The binder covers a sheet of strands and an adjoining loop on the ribosome hibernation protein YhbH from Bacteroidota, a surface where aromatic rings lie among acidic and basic side chains. It is a 93-residue minibinder that meets the target with its third and fourth helices.

Target sequence: MKMNFTENYKGIKIDVQSVNIEINAAVQEEIRSSIDKLSKFTQNINAVDVYFKTEGSGGNAASVVGMRVGIPGPDVFAEEKGEHWIPLLKEVVDKLVRQLKKAK

Starting binder: SRLREELAELAVEAMRVRAEIERNPTPEKKREYERKLEEFRRKLEENADRFSDAAMFFLMNAARRAAEESYRDKNGEERVRRLVEEDVRQLEQ

Co-folded model of the target and the binder:
Amino acid sequence: MKMNFTENYKGIKIDVQSVNIEINAAVQEEIRSSIDKLSKFTQNINAVDVYFKTEGSGGNAASVVGMRVGIPGPDVFAEEKGEHWIPLLKEVVDKLVRQLKKAK
Amino acid sequence: SRLREELAELAVEAMRVRAEIERNPTPEKKREYERKLEEFRRKLEENADRFSDAAMFFLMNAARRAAEESYRDKNGEERVRRLVEEDVRQLEQ
């Protein structure tokens, strides 16, 4: 089951899709903190998409987090797989920060 | 690749309809815009072996935003084509 929501945060459109999982308020707040961190490395974020999915079935399900950051020019993308949403989101953000530093 | 060019051209077509909506904002034109974006989504799904589910979500949003940000630009078609081709290149497996 896909769930979507959007939010405007500091003028940035956040678009979130989750599959087979409902994200809670703590994860939503971590998305906002992630945008604040990304904003330190680029001045012109126009959109952020976040994707959450539980992969697999039965006892072997794993979490997937992905993120797209819209900037002037080509976007930057990252994703990770693991066990827990907030650490995964932080890993994805670290990958994006490295990409943003290289694009300079 | 032929797929990148096809996806980029679908996004350009969506941008052209978006520009028409500004001049003539009818329900019919708005439906045409969504239909063009749906063609883009369908093309991704026909090639699902090349894109993760996350990539398809990102590309749909990127194409829509490229169209929304470019339709008033005199160089908008080339801008959309360039952005979509590069996004597809990054996300194609």

Every structure and outcome here is computed, and none has been confirmed by experiment.

## Mutant 1: position 61

The swap is N to P at position 61 in helix 3, where asparagine hydrogen-bonds to target D15 and D49. With proline, the binder is predicted to grip the target far worse. No reliable bound arrangement emerges. Proline lacks the side-chain amide and probably distorts the helix.

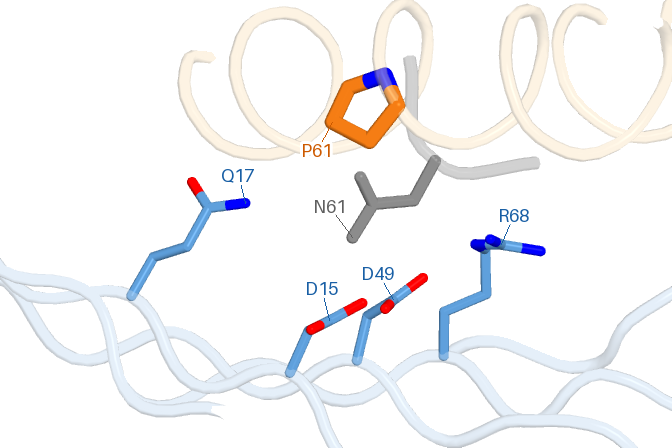
N to P at position 61, with the old side chain gray, the new one orange, and target D15, Q17, D49 and R68 blue. The close-ups each come from a single predicted structure, whose polar contacts are dashed; the description keeps to bonds found in a majority of the models.

## Mutant 2: position 56

The binder is changed by M to R at position 56, a helix 3 site with no lasting target contact. What follows for predicted binding is no net effect, so methionine stays. Arginine does not engage the target either.

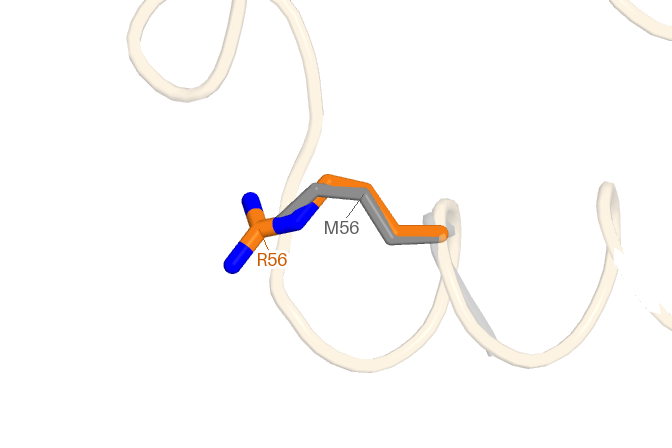
M to R at position 56, with no target residue near enough to draw.

## Mutant 3: position 65

R to K at position 65 replaces a helix 3 arginine that touches target N46 and A47 and hydrogen-bonds to the N46 backbone, near the positive K13 and R68. The swap seems to diminish predicted affinity greatly, leaving the binder's placement uncertain. Lysine keeps the charge, so arginine's reach or its broad hydrogen-bonding tip may be what matters.

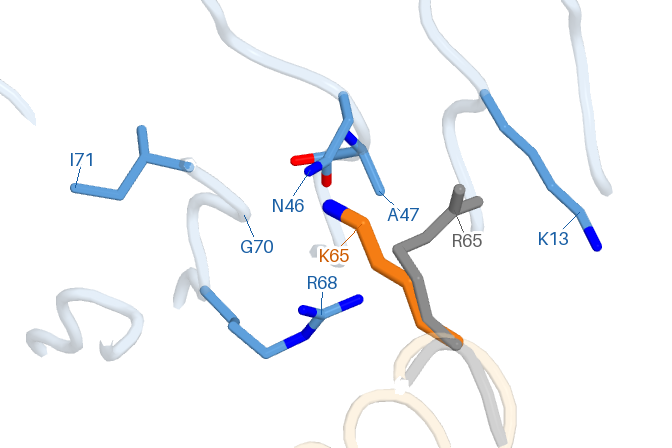
R to K at position 65, overlaid on the earlier pose, with target K13, N46, A47 and R68.

## Mutant 4: position 58

F to H at position 58 alters a helix 3 ring nestled among target D49, Y51, G66, M67, R68 and F77. With histidine, the modelled grip is far worse, and no dependable complex appears. A smaller, more polar ring probably fills this site poorly.

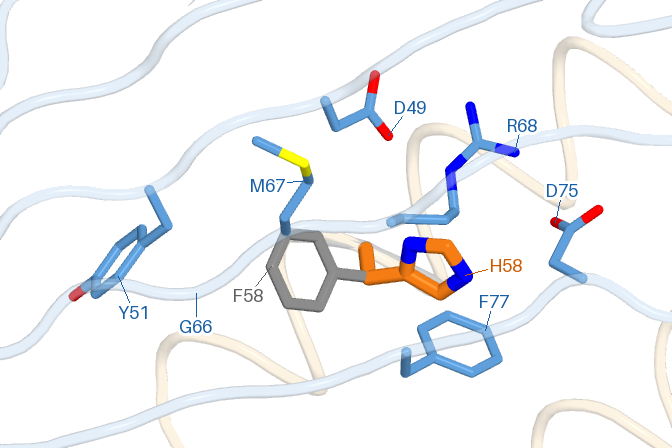
F to H at position 58, overlaid on the earlier pose, with target D49, Y51, R68 and F77.

## Mutant 5: position 58

F to Y at position 58 adds a hydroxyl to the same ring, beside target Y51 and F77. What follows for computed binding is severe impairment, with no trustworthy placement. Together with histidine, this suggests a snug site that disfavors polar groups.

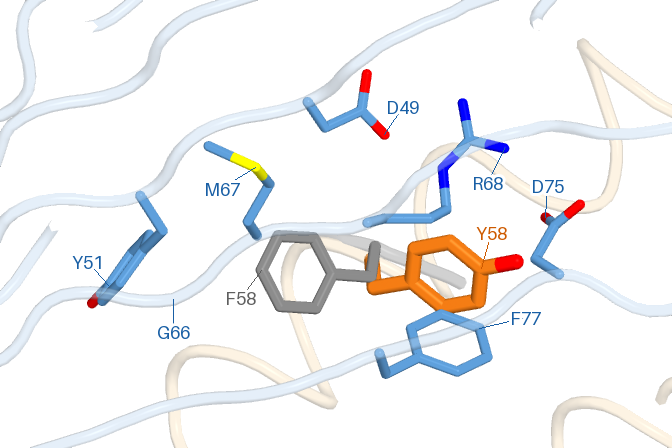
F to Y at position 58, overlaid on the earlier pose, with target Y51, G66, M67 and F77.

## Mutant 6: positions 54 and 69

Helix 3 takes two swaps, A to M at position 54 and E to F at position 69. The alanine rests against target Y51, and the glutamate only grazes target N46. The pair seems to enhance predicted affinity, and both carry forward in the best design so far.

M54 reaches target K53 as well as Y51, and F69 settles against N46. Binder R65 gains a salt bridge to target D49, while binder D53 loses one to target K53. The larger nonpolar side chains probably cover more surface, though neither swap can be credited alone.

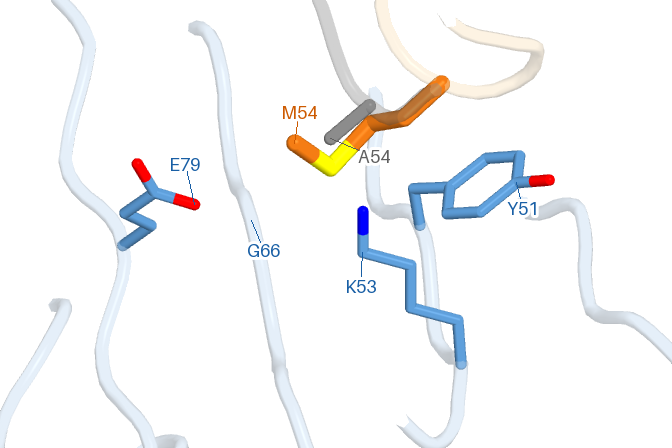
A to M at position 54, with target Y51, K53, G66 and E79.

## Mutant 7: positions 57 and 87

The swaps are F to T at position 57 and D to N at position 87. F57, in helix 3, lies across target D15, V16, Q17, D49 and Y51, while D87, in helix 4, pairs with target R68 near the negative D75. With both swaps, the predicted grip is far worse than in the best design so far, and the pose is unresolved. Losing the broad ring, the salt bridge or both could be responsible.

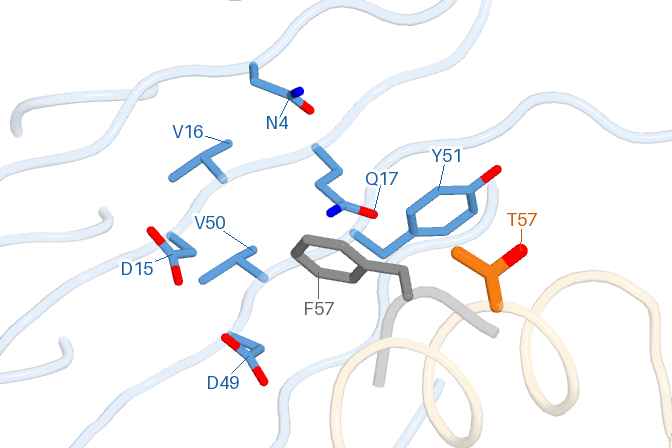
F to T at position 57, with target D15, V16, Q17, D49 and Y51.

## Mutant 8: position 61

The binder is changed by N to R at position 61, replacing the amide that hydrogen-bonds to target D15 and D49. Severe impairment of binding is predicted, and no convincing complex forms. Although its charge complements those aspartates, arginine is probably too long for the space.

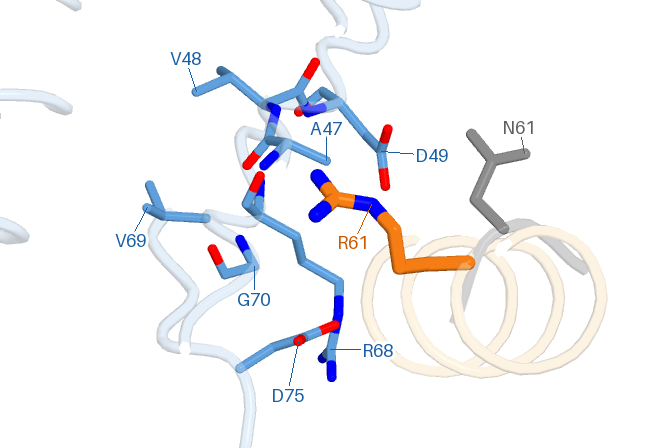
N to R at position 61, overlaid on the earlier pose, with target A47, D49, R68 and D75.

## Mutant 9: positions 51 and 91

The swaps are F to V at position 51, a loop site without stable target contact, and L to E at position 91, where helix 4 leans on target R68. Together they seem to diminish modelled affinity sharply. The binder shifts, neither new residue holds the target, and binder D87 loses its salt bridge to R68. Glutamate may suit a nonpolar contact poorly, or F51 may support the binder's own fold.

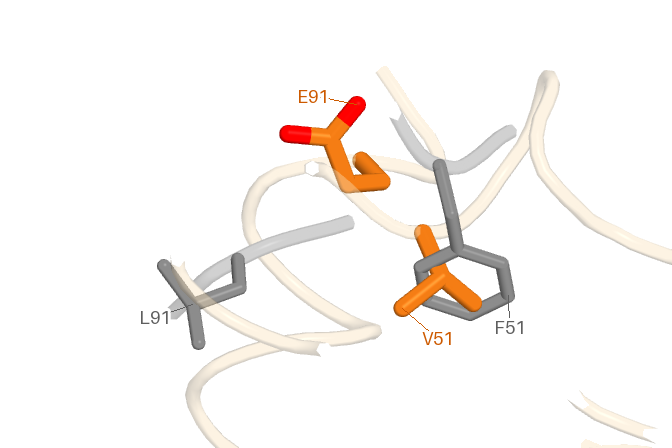
L to E at position 91 and F to V at position 51, with the old binder overlaid on the new pose and no target residue near enough to draw.

## Mutant 10: position 65

R to N at position 65 removes an arginine that now touches target A47 and G70 and forms salt bridges with D49 and D75. With asparagine, the binder is expected to grip far worse, and it cannot be placed reliably. As with lysine, the loss of arginine's reach and tip is a plausible cause.

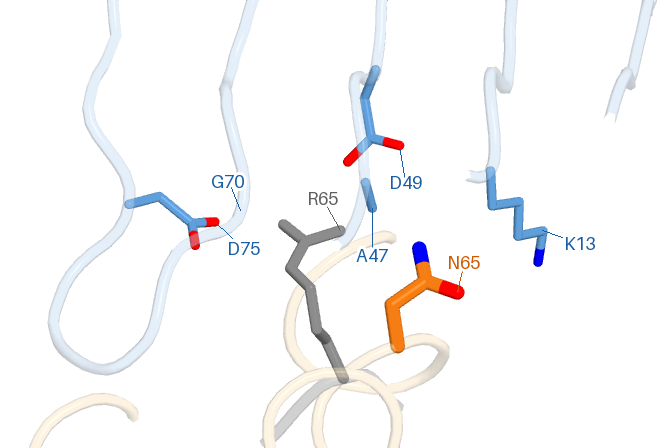
R to N at position 65, overlaid on the earlier pose, with target A47, D49, G70 and D75.

## Mutant 11: position 54

The binder is changed by M to Y at position 54, where methionine lies against target Y51 and K53. What follows for predicted binding is impairment. Tyrosine keeps both neighbors, adds target G66 and F77, and hydrogen-bonds to E79, so the contacts do not explain the loss.

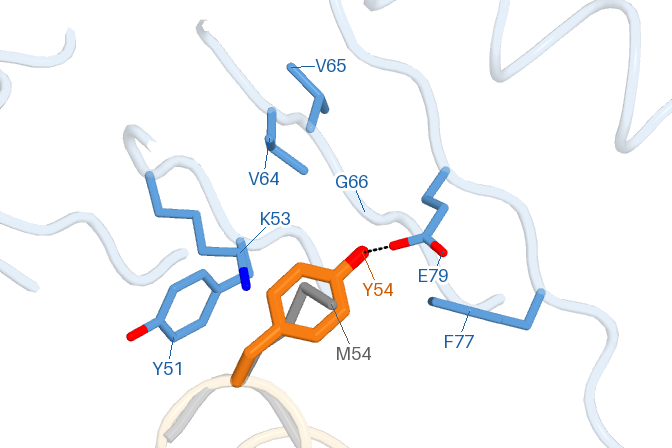
M to Y at position 54, with target Y51, K53, G66, F77 and E79.

## Mutant 12: positions 54 and 91

M to A at position 54 and L to A at position 91 trim the methionine on target Y51 and K53 and the leucine on target R68. The pair seems to diminish computed affinity greatly. A54 keeps only Y51, A91 makes no lasting contact, and the binder shifts, taking its F58 off target M67. Lost nonpolar bulk at either site may be the cause.

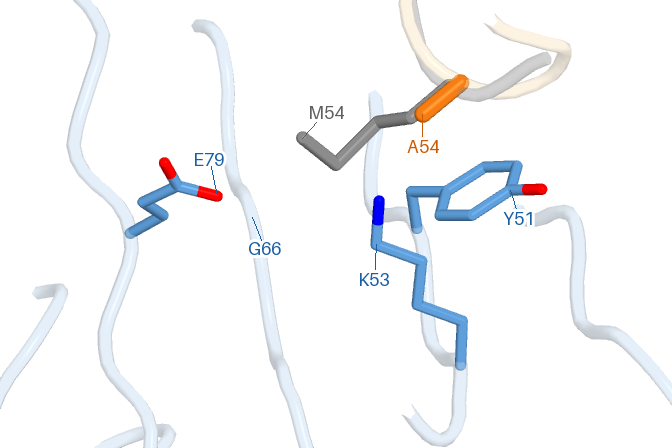
M to A at position 54, with target Y51, K53, G66 and E79.

## Mutant 13: position 90

Q to Y at position 90 replaces a helix 4 glutamine that just brushes target R68. With tyrosine, the predicted grip is better, and this becomes the best design so far. Y90 lies against target F77, as does binder D87, although binder R65 loses its salt bridges. The new ring probably helps by covering the nonpolar F77.

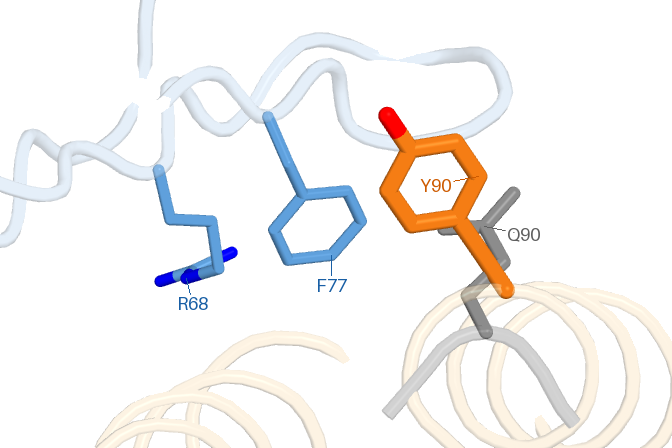
Q to Y at position 90, with target R68 and F77.

## Mutant 14: position 91

The binder is changed by L to F at position 91, where leucine now touches target F77. Modelled binding is impaired. Phenylalanine also meets F77, but binder A62 leaves target R68 and binder D87 leaves target D75, while binder D53 pairs with target K2. The bulkier ring may nudge the helices into a poorer fit.

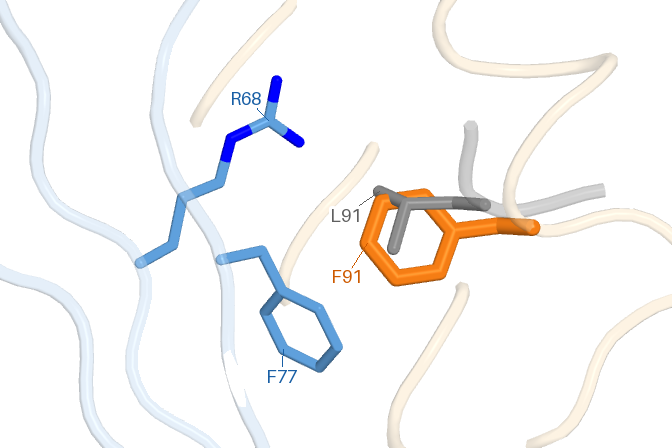
L to F at position 91, with target R68 and F77.

## Mutant 15: position 83

L to K at position 83 replaces a helix 4 leucine resting on G73 in the target's loop. The swap seems to enhance predicted affinity and is carried forward. K83 hydrogen-bonds to the backbone of target I71 and G73 and forms a salt bridge with D75, so an amine likely suits this oxygen-rich loop. Meanwhile binder R65 pairs with target D15, and binder N61 sits against D15 and D49 without its hydrogen bonds.

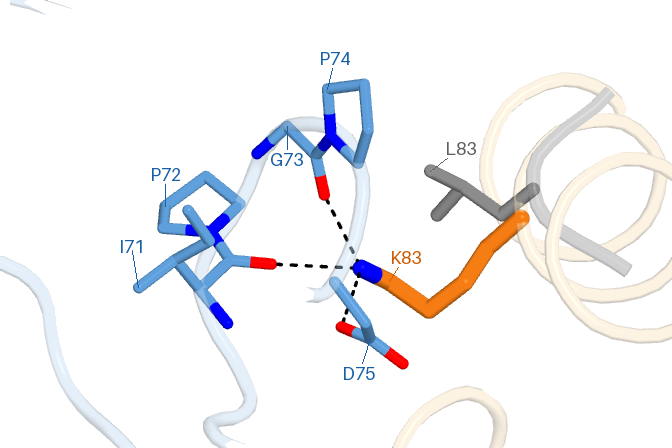
L to K at position 83, with target I71, P72, G73, P74 and D75.

## Mutant 16: position 53

D to E at position 53 lengthens a helix 3 side chain that skims target K2 and Y51. With glutamate, the predicted grip is about the same, so aspartate stays. E53 forms a salt bridge with K2, perhaps too exposed to water to add much.

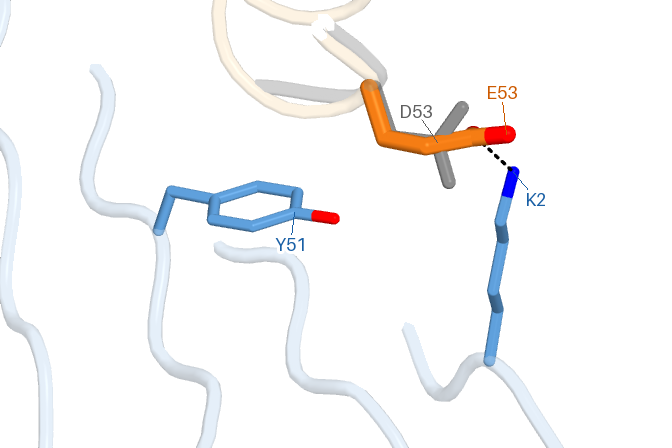
D to E at position 53, with target K2 and Y51.

## Mutant 17: positions 61 and 69

The swaps are N to D at position 61, which touches target D15 and D49, and F to W at position 69, which touches target K13 and N46. What follows for predicted binding is severe impairment. D61 pairs with target R68 but sits close to both aspartates, W69 meets N46 and P72, and binder R65 loses its bridge to D15. Charge repulsion is a likely contributor, though the tryptophan's effect cannot be separated from it.

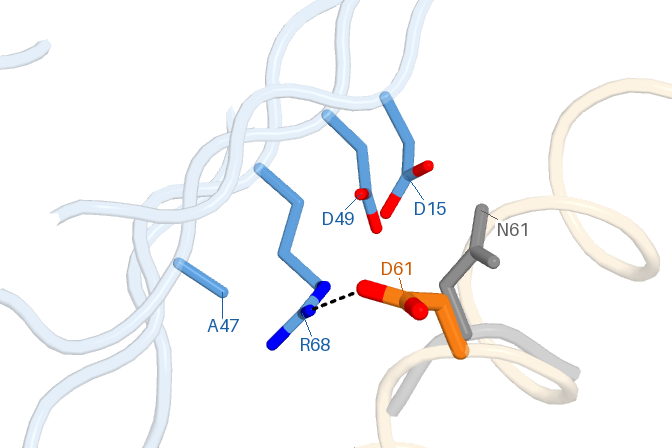
N to D at position 61, with target D15, A47, D49 and R68.

## What the target wants

The best design overall is mutant 15, which carries M54, F69, K83 and Y90 and is predicted to bind far better than the starting binder.

Final binder: SRLREELAELAVEAMRVRAEIERNPTPEKKREYERKLEEFRRKLEENADRFSDMAMFFLMNAARRAAEFSYRDKNGEERVRRKVEEDVRYLEQ

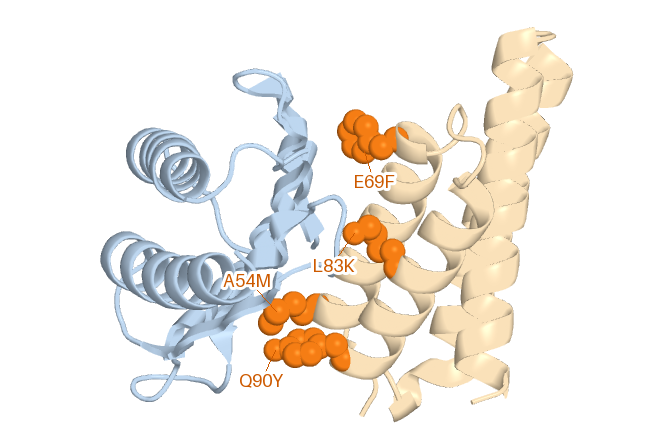
The final complex, with the target pale blue, the binder pale orange, and side chains that differ from the start as orange spheres.

On binder helix 3, the predictions favor phenylalanine at 58 beside target Y51 and F77, a compact, neutral asparagine at 61 against target D15 and D49, and arginine at 65. Phenylalanines at 57 and 69 extend the coverage, though neither is tested alone, and a flexible methionine is preferred to tyrosine at 54. On helix 4, they favor lysine at 83 for the target's loop, with tyrosine at 90 and leucine at 91 covering target F77.

The predictions argue against polar rings at 58, proline or arginine at 61, shorter side chains at 65 and phenylalanine at 91. Paired swaps also cast doubt on an acid at 61 and on a small or acidic residue at 91. Extra contacts alone, as seen at binder positions 53 and 54, do not ensure stronger predicted binding.